Client: Which surface of the target, a lysozyme from Pseudomonadota, does my nanobody cover?

Target: MADFPWDQVVKDLSVFEGRFSYMYLDTVGCVTVGVGKMLPDAAAARKLPFVDRVTGSAATADDIANDFASVKKQTAGLLASKYKPFTKIDLPDTEIDKLLLAEAEDFDGQVRRNFSGYDDYPVDARRVILDMAFNLGMGGLLKFKKFKAAAEAHDWATAAAECKRGGIQQSRNDWAKNLLLEVAQAG

Starting nanobody: EVQLQASGGGFVQPGGSLRLSCAASGYTFSIKIMGWFRQAPGKEREFVSAIYLGREGYTYYADSVKGRFTISRDNSKNTVYLQMNSLRAEDTATYYCAPLPRHLQEGDLEEYDYWGQGTQVTVSS

Modelled complex:
Amino acid sequence: MADFPWDQVVKDLSVFEGRFSYMYLDTVGCVTVGVGKMLPDAAAARKLPFVDRVTGSAATADDIANDFASVKKQTAGLLASKYKPFTKIDLPDTEIDKLLLAEAEDFDGQVRRNFSGYDDYPVDARRVILDMAFNLGMGGLLKFKKFKAAAEAHDWATAAAECKRGGIQQSRNDWAKNLLLEVAQAG
Amino acid sequence: EVQLQASGGGFVQPGGSLRLSCAASGYTFSIKIMGWFRQAPGKEREFVSAIYLGREGYTYYADSVKGRFTISRDNSKNTVYLQMNSLRAEDTATYYCAPLPRHLQEGDLEEYDYWGQGTQVTVSS
Repeated sequence: MADFPWDQVVKDLSVFEGRFSYMYLDTVGCVTVGVGKMLPDAAAARKLPFVDRVTGSAATADDIANDFASVKKQTAGLLASKYKPFTKIDLPDTEIDKLLLAEAEDFDGQVRRNFSGYDDYPVDARRVILDMAFNLGMGGLLKFKKFKAAAEAHDWATAAAECKRGGIQQSRNDWAKNLLLEVAQAG
Repeated sequence: EVQLQASGGGFVQPGGSLRLSCAASGYTFSIKIMGWFRQAPGKEREFVSAIYLGREGYTYYADSVKGRFTISRDNSKNTVYLQMNSLRAEDTATYYCAPLPRHLQEGDLEEYDYWGQGTQVTVSS
């Protein structure tokens, strides 16, 4: 059995969701870091091993609380990059990867429990399903009933036709569709 | 395909109220965030309000409308509302709704689905 390409999954999710080492506001004003990691309060932020951007030293609890508050009071709806000047600490890339991988692995387990025969699916089909699960949550993914039925039947052409998500980048939808079409052609 | 239809605009006196609607049809299961924007003639499109459509229902308001506008949702109708109270001349604009990513990156808005034609709100002075 070939190893599952977790490095590629981490890269894909980082591109599509955005990846930021500093705290920023998402589109509804929630403080966020890394690849879409929502921080509901400063206590959640203090659990993360932030470092001082200049010195590399471990950030103190006060440093974390200060950056959280500084970002929280800003206007939402800006490009995520516009929040960096309000911050002084970063989450290291290794910690961002660790959090993202743990979350992706959790979704993989949830998909396995809900999609019959999942371990026998082509690797690239599993990549698309994981992207959908991460993006939509499991509840959202399970509403794609025709997609799920097609995947369970290994009907990847139908899965490609049924995987379109509203409200995301066109390039992300094209990526998912094209990857499933490639899977269909290989079968 | 997702189709978005903003409606409910009109003429109103300063201090008045209007309720805008944004009805979504098509493949709506995947929409997680809906936003309202507005654009006055000769000005850039301005972010007004957003609502997270998941269980937690987070909302956001631009400072210029906070306390006067309320965003809400009816999941059974796939519709988002913007209740606009205490309207001012400066609120005159075409109002648009759009699905939004959770995190705005450079280039994202160019890749998103239609903004639609919007709905005109005119607050007479």

Consultant: Mostly loops: the target's stretch around T27 and V28, the T75 to A80 segment, and patches near E17, K143 and G166. Numbering is sequential along each chain, without an antibody scheme. All structures and outcomes here are computer predictions, not measurements.

Client: The first step mutates the nanobody's CDR1 and CDR3 together. What does F29D/H103Y do?

Consultant: It is predicted to boost binding, and becomes the parent sequence. H103 rests against the target's E17 and Y24, hydrogen bonding to Y24. The longer Y103 instead lies across E17, G18, F20 and A80 and bonds to the G18 backbone. D29 gives up the phenylalanine's contact with target F144 but stays beside K143, whose charge may suit it. Neither mutation can be credited separately.

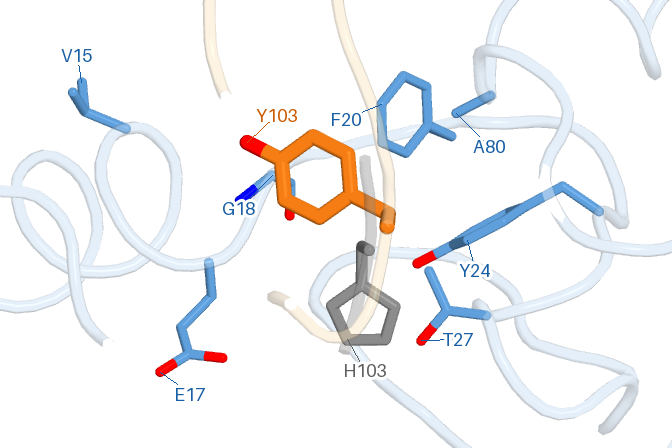
H103Y is shown near E17, G18, F20, Y24 and A80, with the old side chain gray, the new one orange and target residues blue. Each close-up shows one of several predicted models, with close polar atoms joined by dashes; the description keeps to bonds found in a majority of the models.

Client: And P101E, in CDR3?

Consultant: The calculation strongly disfavors it. P101 makes a backbone hydrogen bond to the target's T27, while the glutamate variant cannot be placed reliably. Proline's rigidity may help shape the loop.

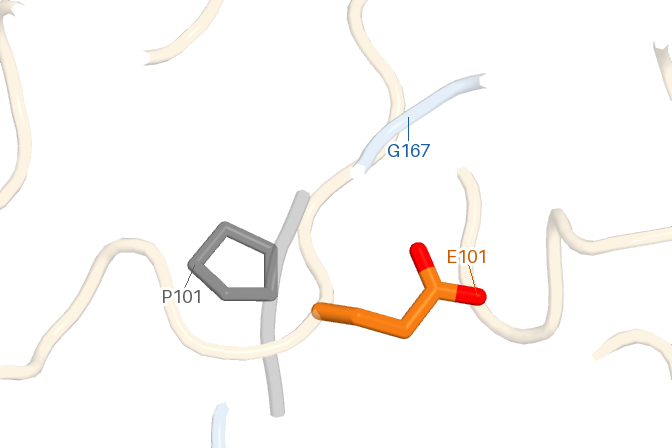
P101E is shown with the target's G167.

Client: What about E106I, further along that loop?

Consultant: It ranks far worse, leaving the binding geometry uncertain. E106 only grazes the target's L79, so its contacts don't explain the loss.

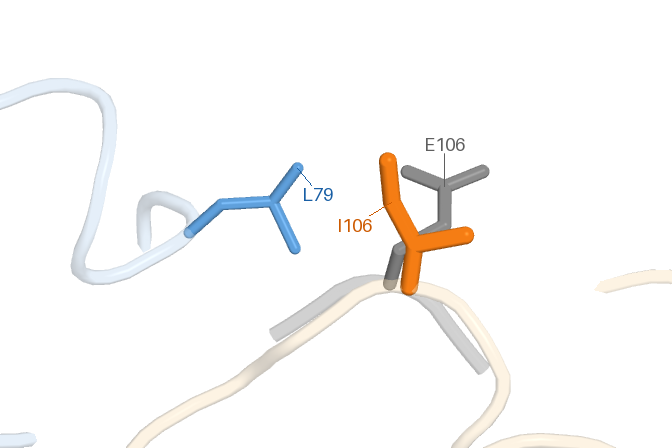
E106I is shown with the target's L79.

Client: How does the CDR3 pair L104Y/Q105E fare?

Consultant: It scores below the parent sequence. L104 nestles against the target's T27, G77 and L79, with a backbone hydrogen bond to A80. Y104 loses G77 and that bond, while position 105 just brushes L79 either way. The ring may fit poorly, though the glutamate could also contribute.

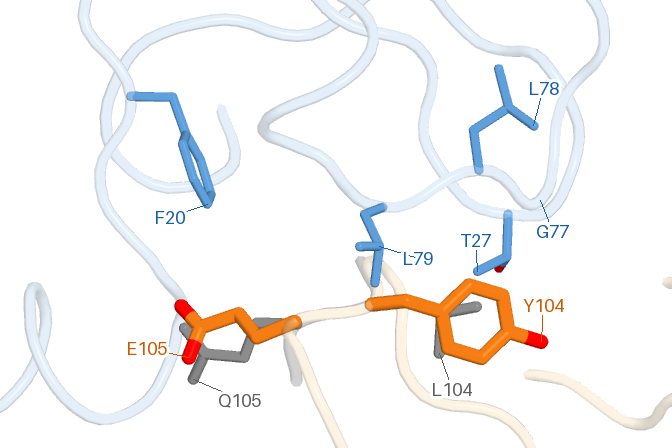
L104Y/Q105E is shown with the target's F20, T27 and G77 to L79.

Client: And L104I/D113Y, also in CDR3?

Consultant: The pair is computed to be unfavorable. I104 keeps leucine's contacts, and Y113 leans on the target's Q170, which the aspartate hardly reaches. The contacts reveal neither the cause nor which mutation is responsible.

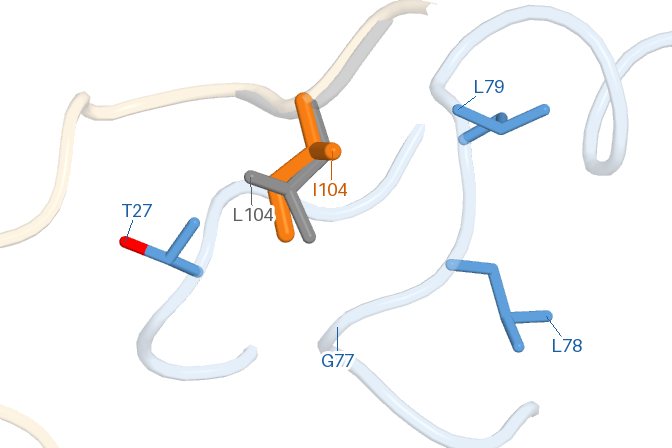
L104I is shown with the target's T27 and G77 to L79.

Client: What happens with L104P?

Consultant: It is predicted to diminish binding. The backbone bond to the target's A80 survives, but contact with T27, G77 and L79 disappears, and the binder's Y103 slips off G18 and A80. Proline seems too compact to fill leucine's place.

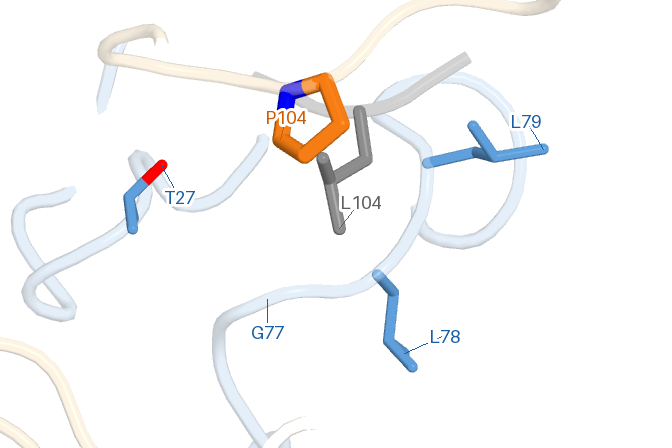
L104P is shown with the target's T27 and G77 to L79.

Client: How about P101A?

Consultant: It scores far below the parent sequence, although the backbone bond to the target's T27 remains. With both alanine and glutamate faring badly, I infer that proline matters for the loop's conformation.

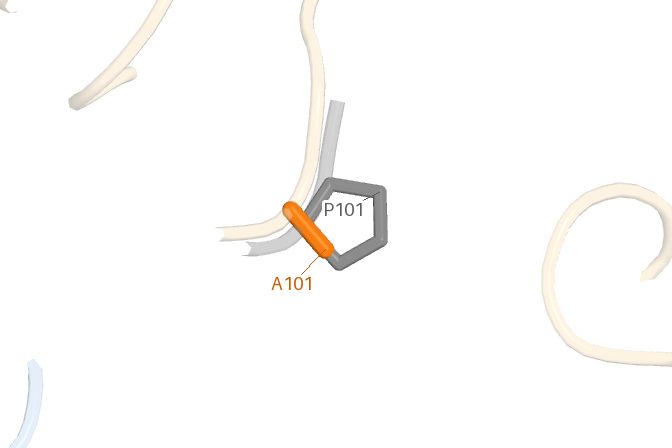
P101A is shown in close-up, with no target residue near enough to draw.

Client: What does Y112L do, late in CDR3?

Consultant: The calculation favors it, so it joins the parent sequence. Y112 lies against the target's I168 and Q169, whereas L112 has no lasting contact. That doesn't explain the gain, though a smaller side chain might let the loop settle more comfortably.

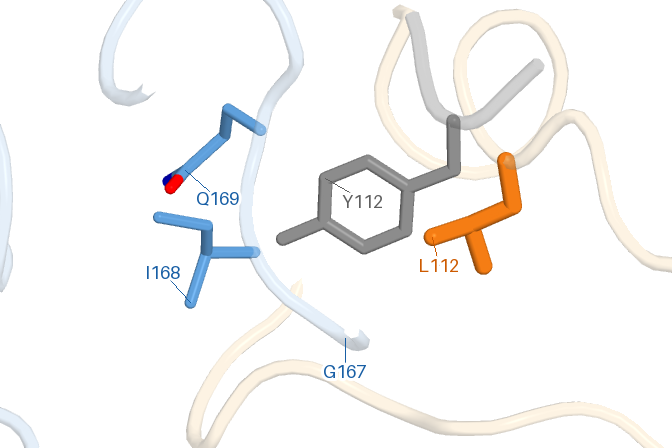
Y112L is shown with the target's G167, I168 and Q169.

Client: And Q105Y?

Consultant: It ranks much worse. The glutamine skims the target's L79 and Q169, while tyrosine presses against Q169 and hydrogen bonds to it. However, the binder's R102 loses its salt bridge to the target's D26, perhaps a poor trade.

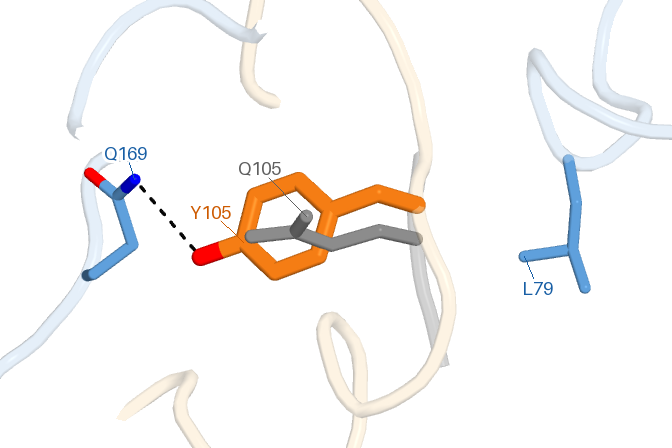
Q105Y is shown with the target's L79 and Q169.

Client: What about L104V/E106F?

Consultant: Together they are computed to be highly unfavorable. The shorter V104 keeps the backbone bond to the target's A80 and meets L78, but loses T27. F106, like the glutamate, scarcely reaches L79. The binder's R102 also switches its salt bridge from D26 to E17. The loop may be shifting, but either mutation could be the cause.

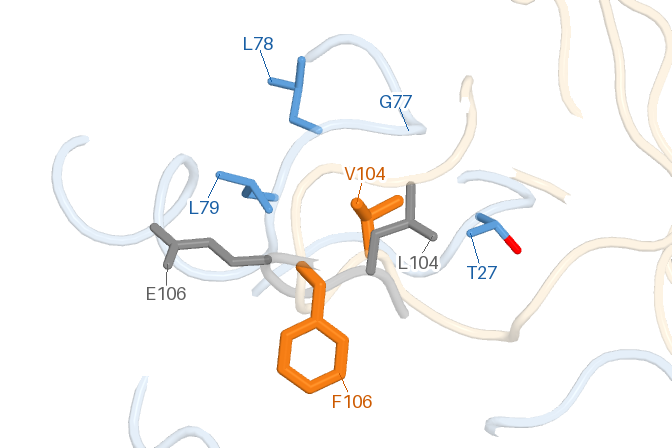
L104V/E106F is shown with the target's T27 and G77 to L79.

Client: How does Y103R compare?

Consultant: It scores below the parent sequence. Arginine hydrogen bonds to the backbone of the target's F16 and E17 and lies along E17 and Y24, but abandons tyrosine's contacts with G18, F20 and A80. A broad ring apparently suits this patch better than a flexible, charged chain.

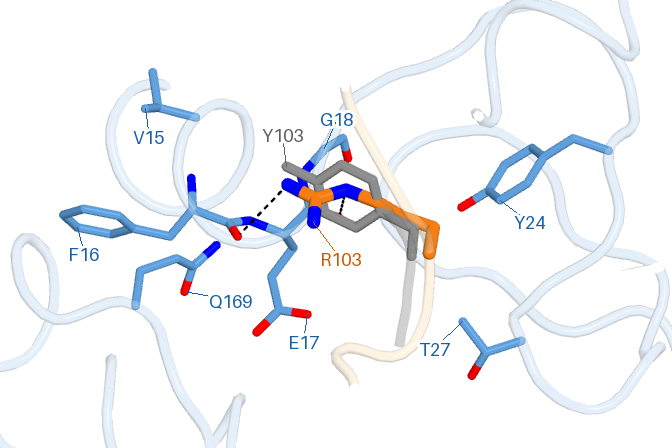
Y103R is shown with the target's V15 to G18, Y24, T27 and Q169.

Client: And S30L, in CDR1?

Consultant: It is predicted to diminish binding sharply, and yields no trustworthy arrangement of the complex. S30 tucks against the target's F144 and R165 and hydrogen bonds to the G166 backbone. Leucine lacks the hydroxyl and is probably too bulky.

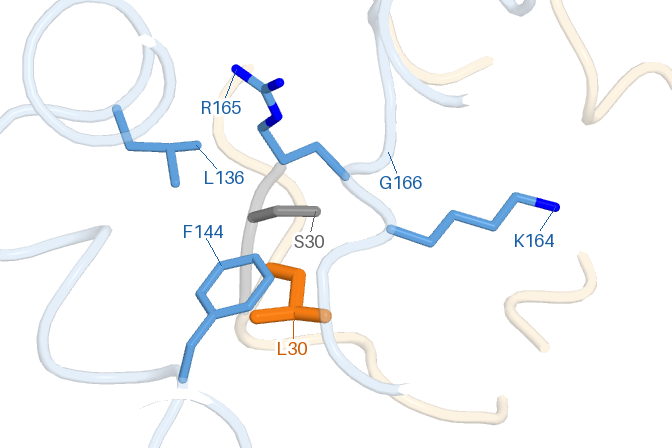
S30L is shown with the target's L136, F144 and K164 to G166.

Client: What does Y58D do in CDR2?

Consultant: It ranks far below the parent sequence. Y58 covers the target's C30 and M38, while aspartate only grazes C30. A short, charged side chain is probably a poor partner for these nonpolar residues.

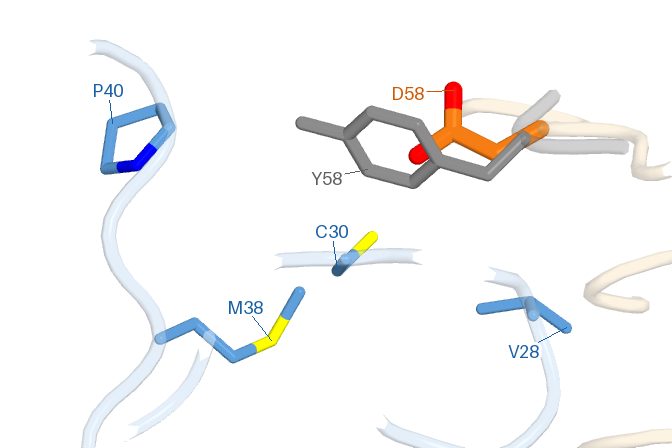
Y58D is shown with the target's V28, C30, M38 and P40.

Client: And A50I, in the same loop?

Consultant: The calculation disfavors it heavily and finds no dependable way to seat the binder. A50 lightly touches the target's T27 and V28, and there may be no room for a larger, branched side chain.

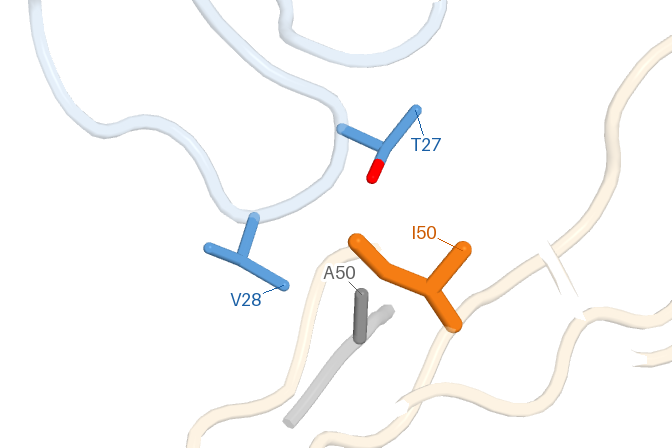
A50I is shown with the target's T27 and V28.

Client: What about L104Y by itself?

Consultant: It scores far below the parent sequence. Tyrosine retains the target's T27, G77 and L79 and hydrogen bonds to the G77 backbone, but the bond to A80 goes, as does the binder's Y103 bond to G18. With this mutation isolated, the site appears to prefer leucine's shape to a large ring.

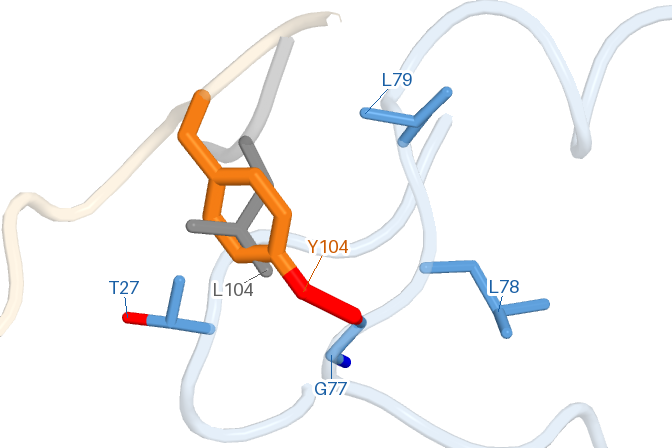
L104Y is shown with the target's T27 and G77 to L79.

Client: How does L100F fare, early in CDR3?

Consultant: It is computed to be very unfavorable. L100 sits against the target's T27, and with phenylalanine the binder's placement becomes doubtful. The ring may crowd that spot.

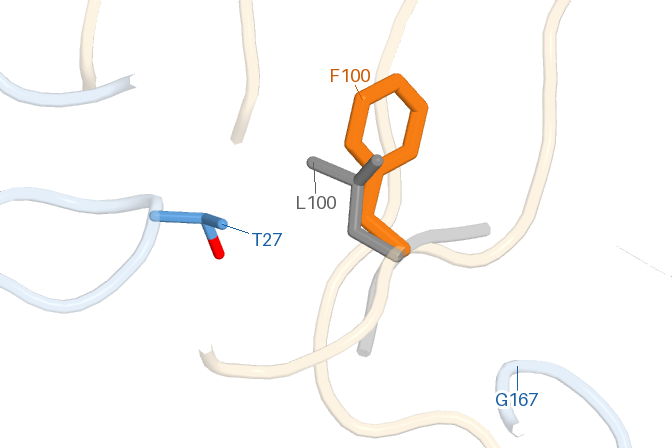
L100F is shown with the target's T27 and G167.

Client: And G54R, in CDR2?

Consultant: It ranks better and is carried into the parent sequence. G54 has no persistent target contact, and R54 lands near the target's K143, a like charge that should repel it. The binder's A50 does settle against V28, so the benefit may be indirect, but arginine's own contacts don't account for it.

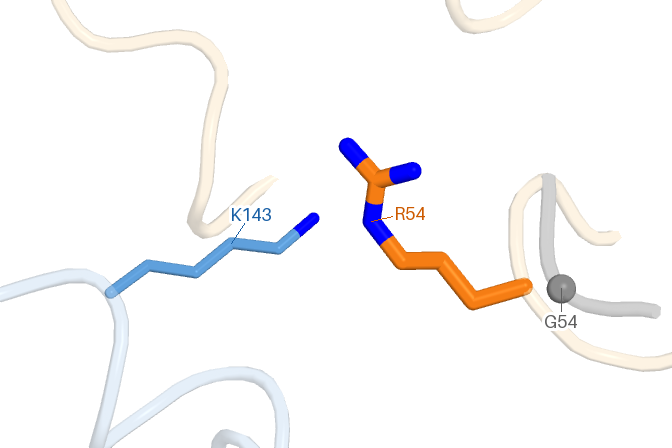
G54R is shown with the target's K143.

Client: What does Q105Y do on this parent sequence?

Consultant: Again it is strongly disfavored by the calculation. Tyrosine replaces a glancing contact with the target's L79 by a firmer one with Q169. The binder's R102 once more loses its salt bridge to D26, and its V2 and Y27 leave the target's G166 and K164. The recurring loss suggests that this ring disturbs CDR3.

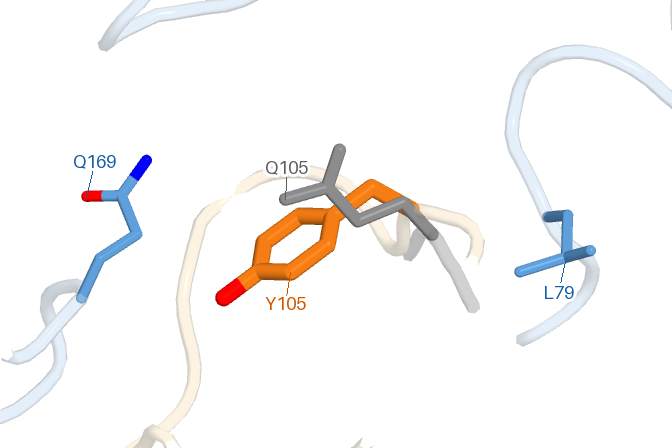
Q105Y is shown with the target's L79 and Q169.

Client: Which design comes out best overall?

Consultant: The one carrying F29D/G54R/H103Y/Y112L. It ranks far better than the start, and its interface is modelled with confidence.

Final nanobody: EVQLQASGGGFVQPGGSLRLSCAASGYTDSIKIMGWFRQAPGKEREFVSAIYLRREGYTYYADSVKGRFTISRDNSKNTVYLQMNSLRAEDTATYYCAPLPRYLQEGDLEELDYWGQGTQVTVSS

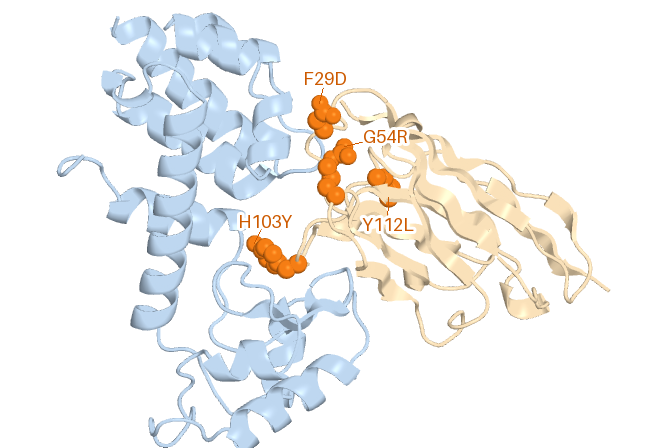
The whole final complex is shown with the target pale blue, the binder pale orange and side chains that differ from the start as orange spheres.

Client: So what does this target want from a binder?

Consultant: The predictions favor a CDR3 fitted closely around the target's D26 and T27, with leucine at binder position 100, proline at 101 and R102 bridging to D26. They prefer tyrosine to arginine at 103, over the target's E17 to F20 patch, and leucine at 104, against T27 and G77 to A80.

Elsewhere on the binder, they favor a small polar residue at 30 by the target's G166, a small one at 50 by V28, and an aromatic ring at 58 over C30 and M38. The framework's F47 and Y60 also meet the target around A76, though neither is varied. L112 and R54 are favored for unclear reasons, and D29 only in company with Y103.

The changes to avoid, by these predictions, are added bulk at 30, 50, 100, 104 or 105, loss of the proline at 101, and hydrophobic replacements for E106. A new contact is not enough when it comes at the expense of those already anchoring CDR3.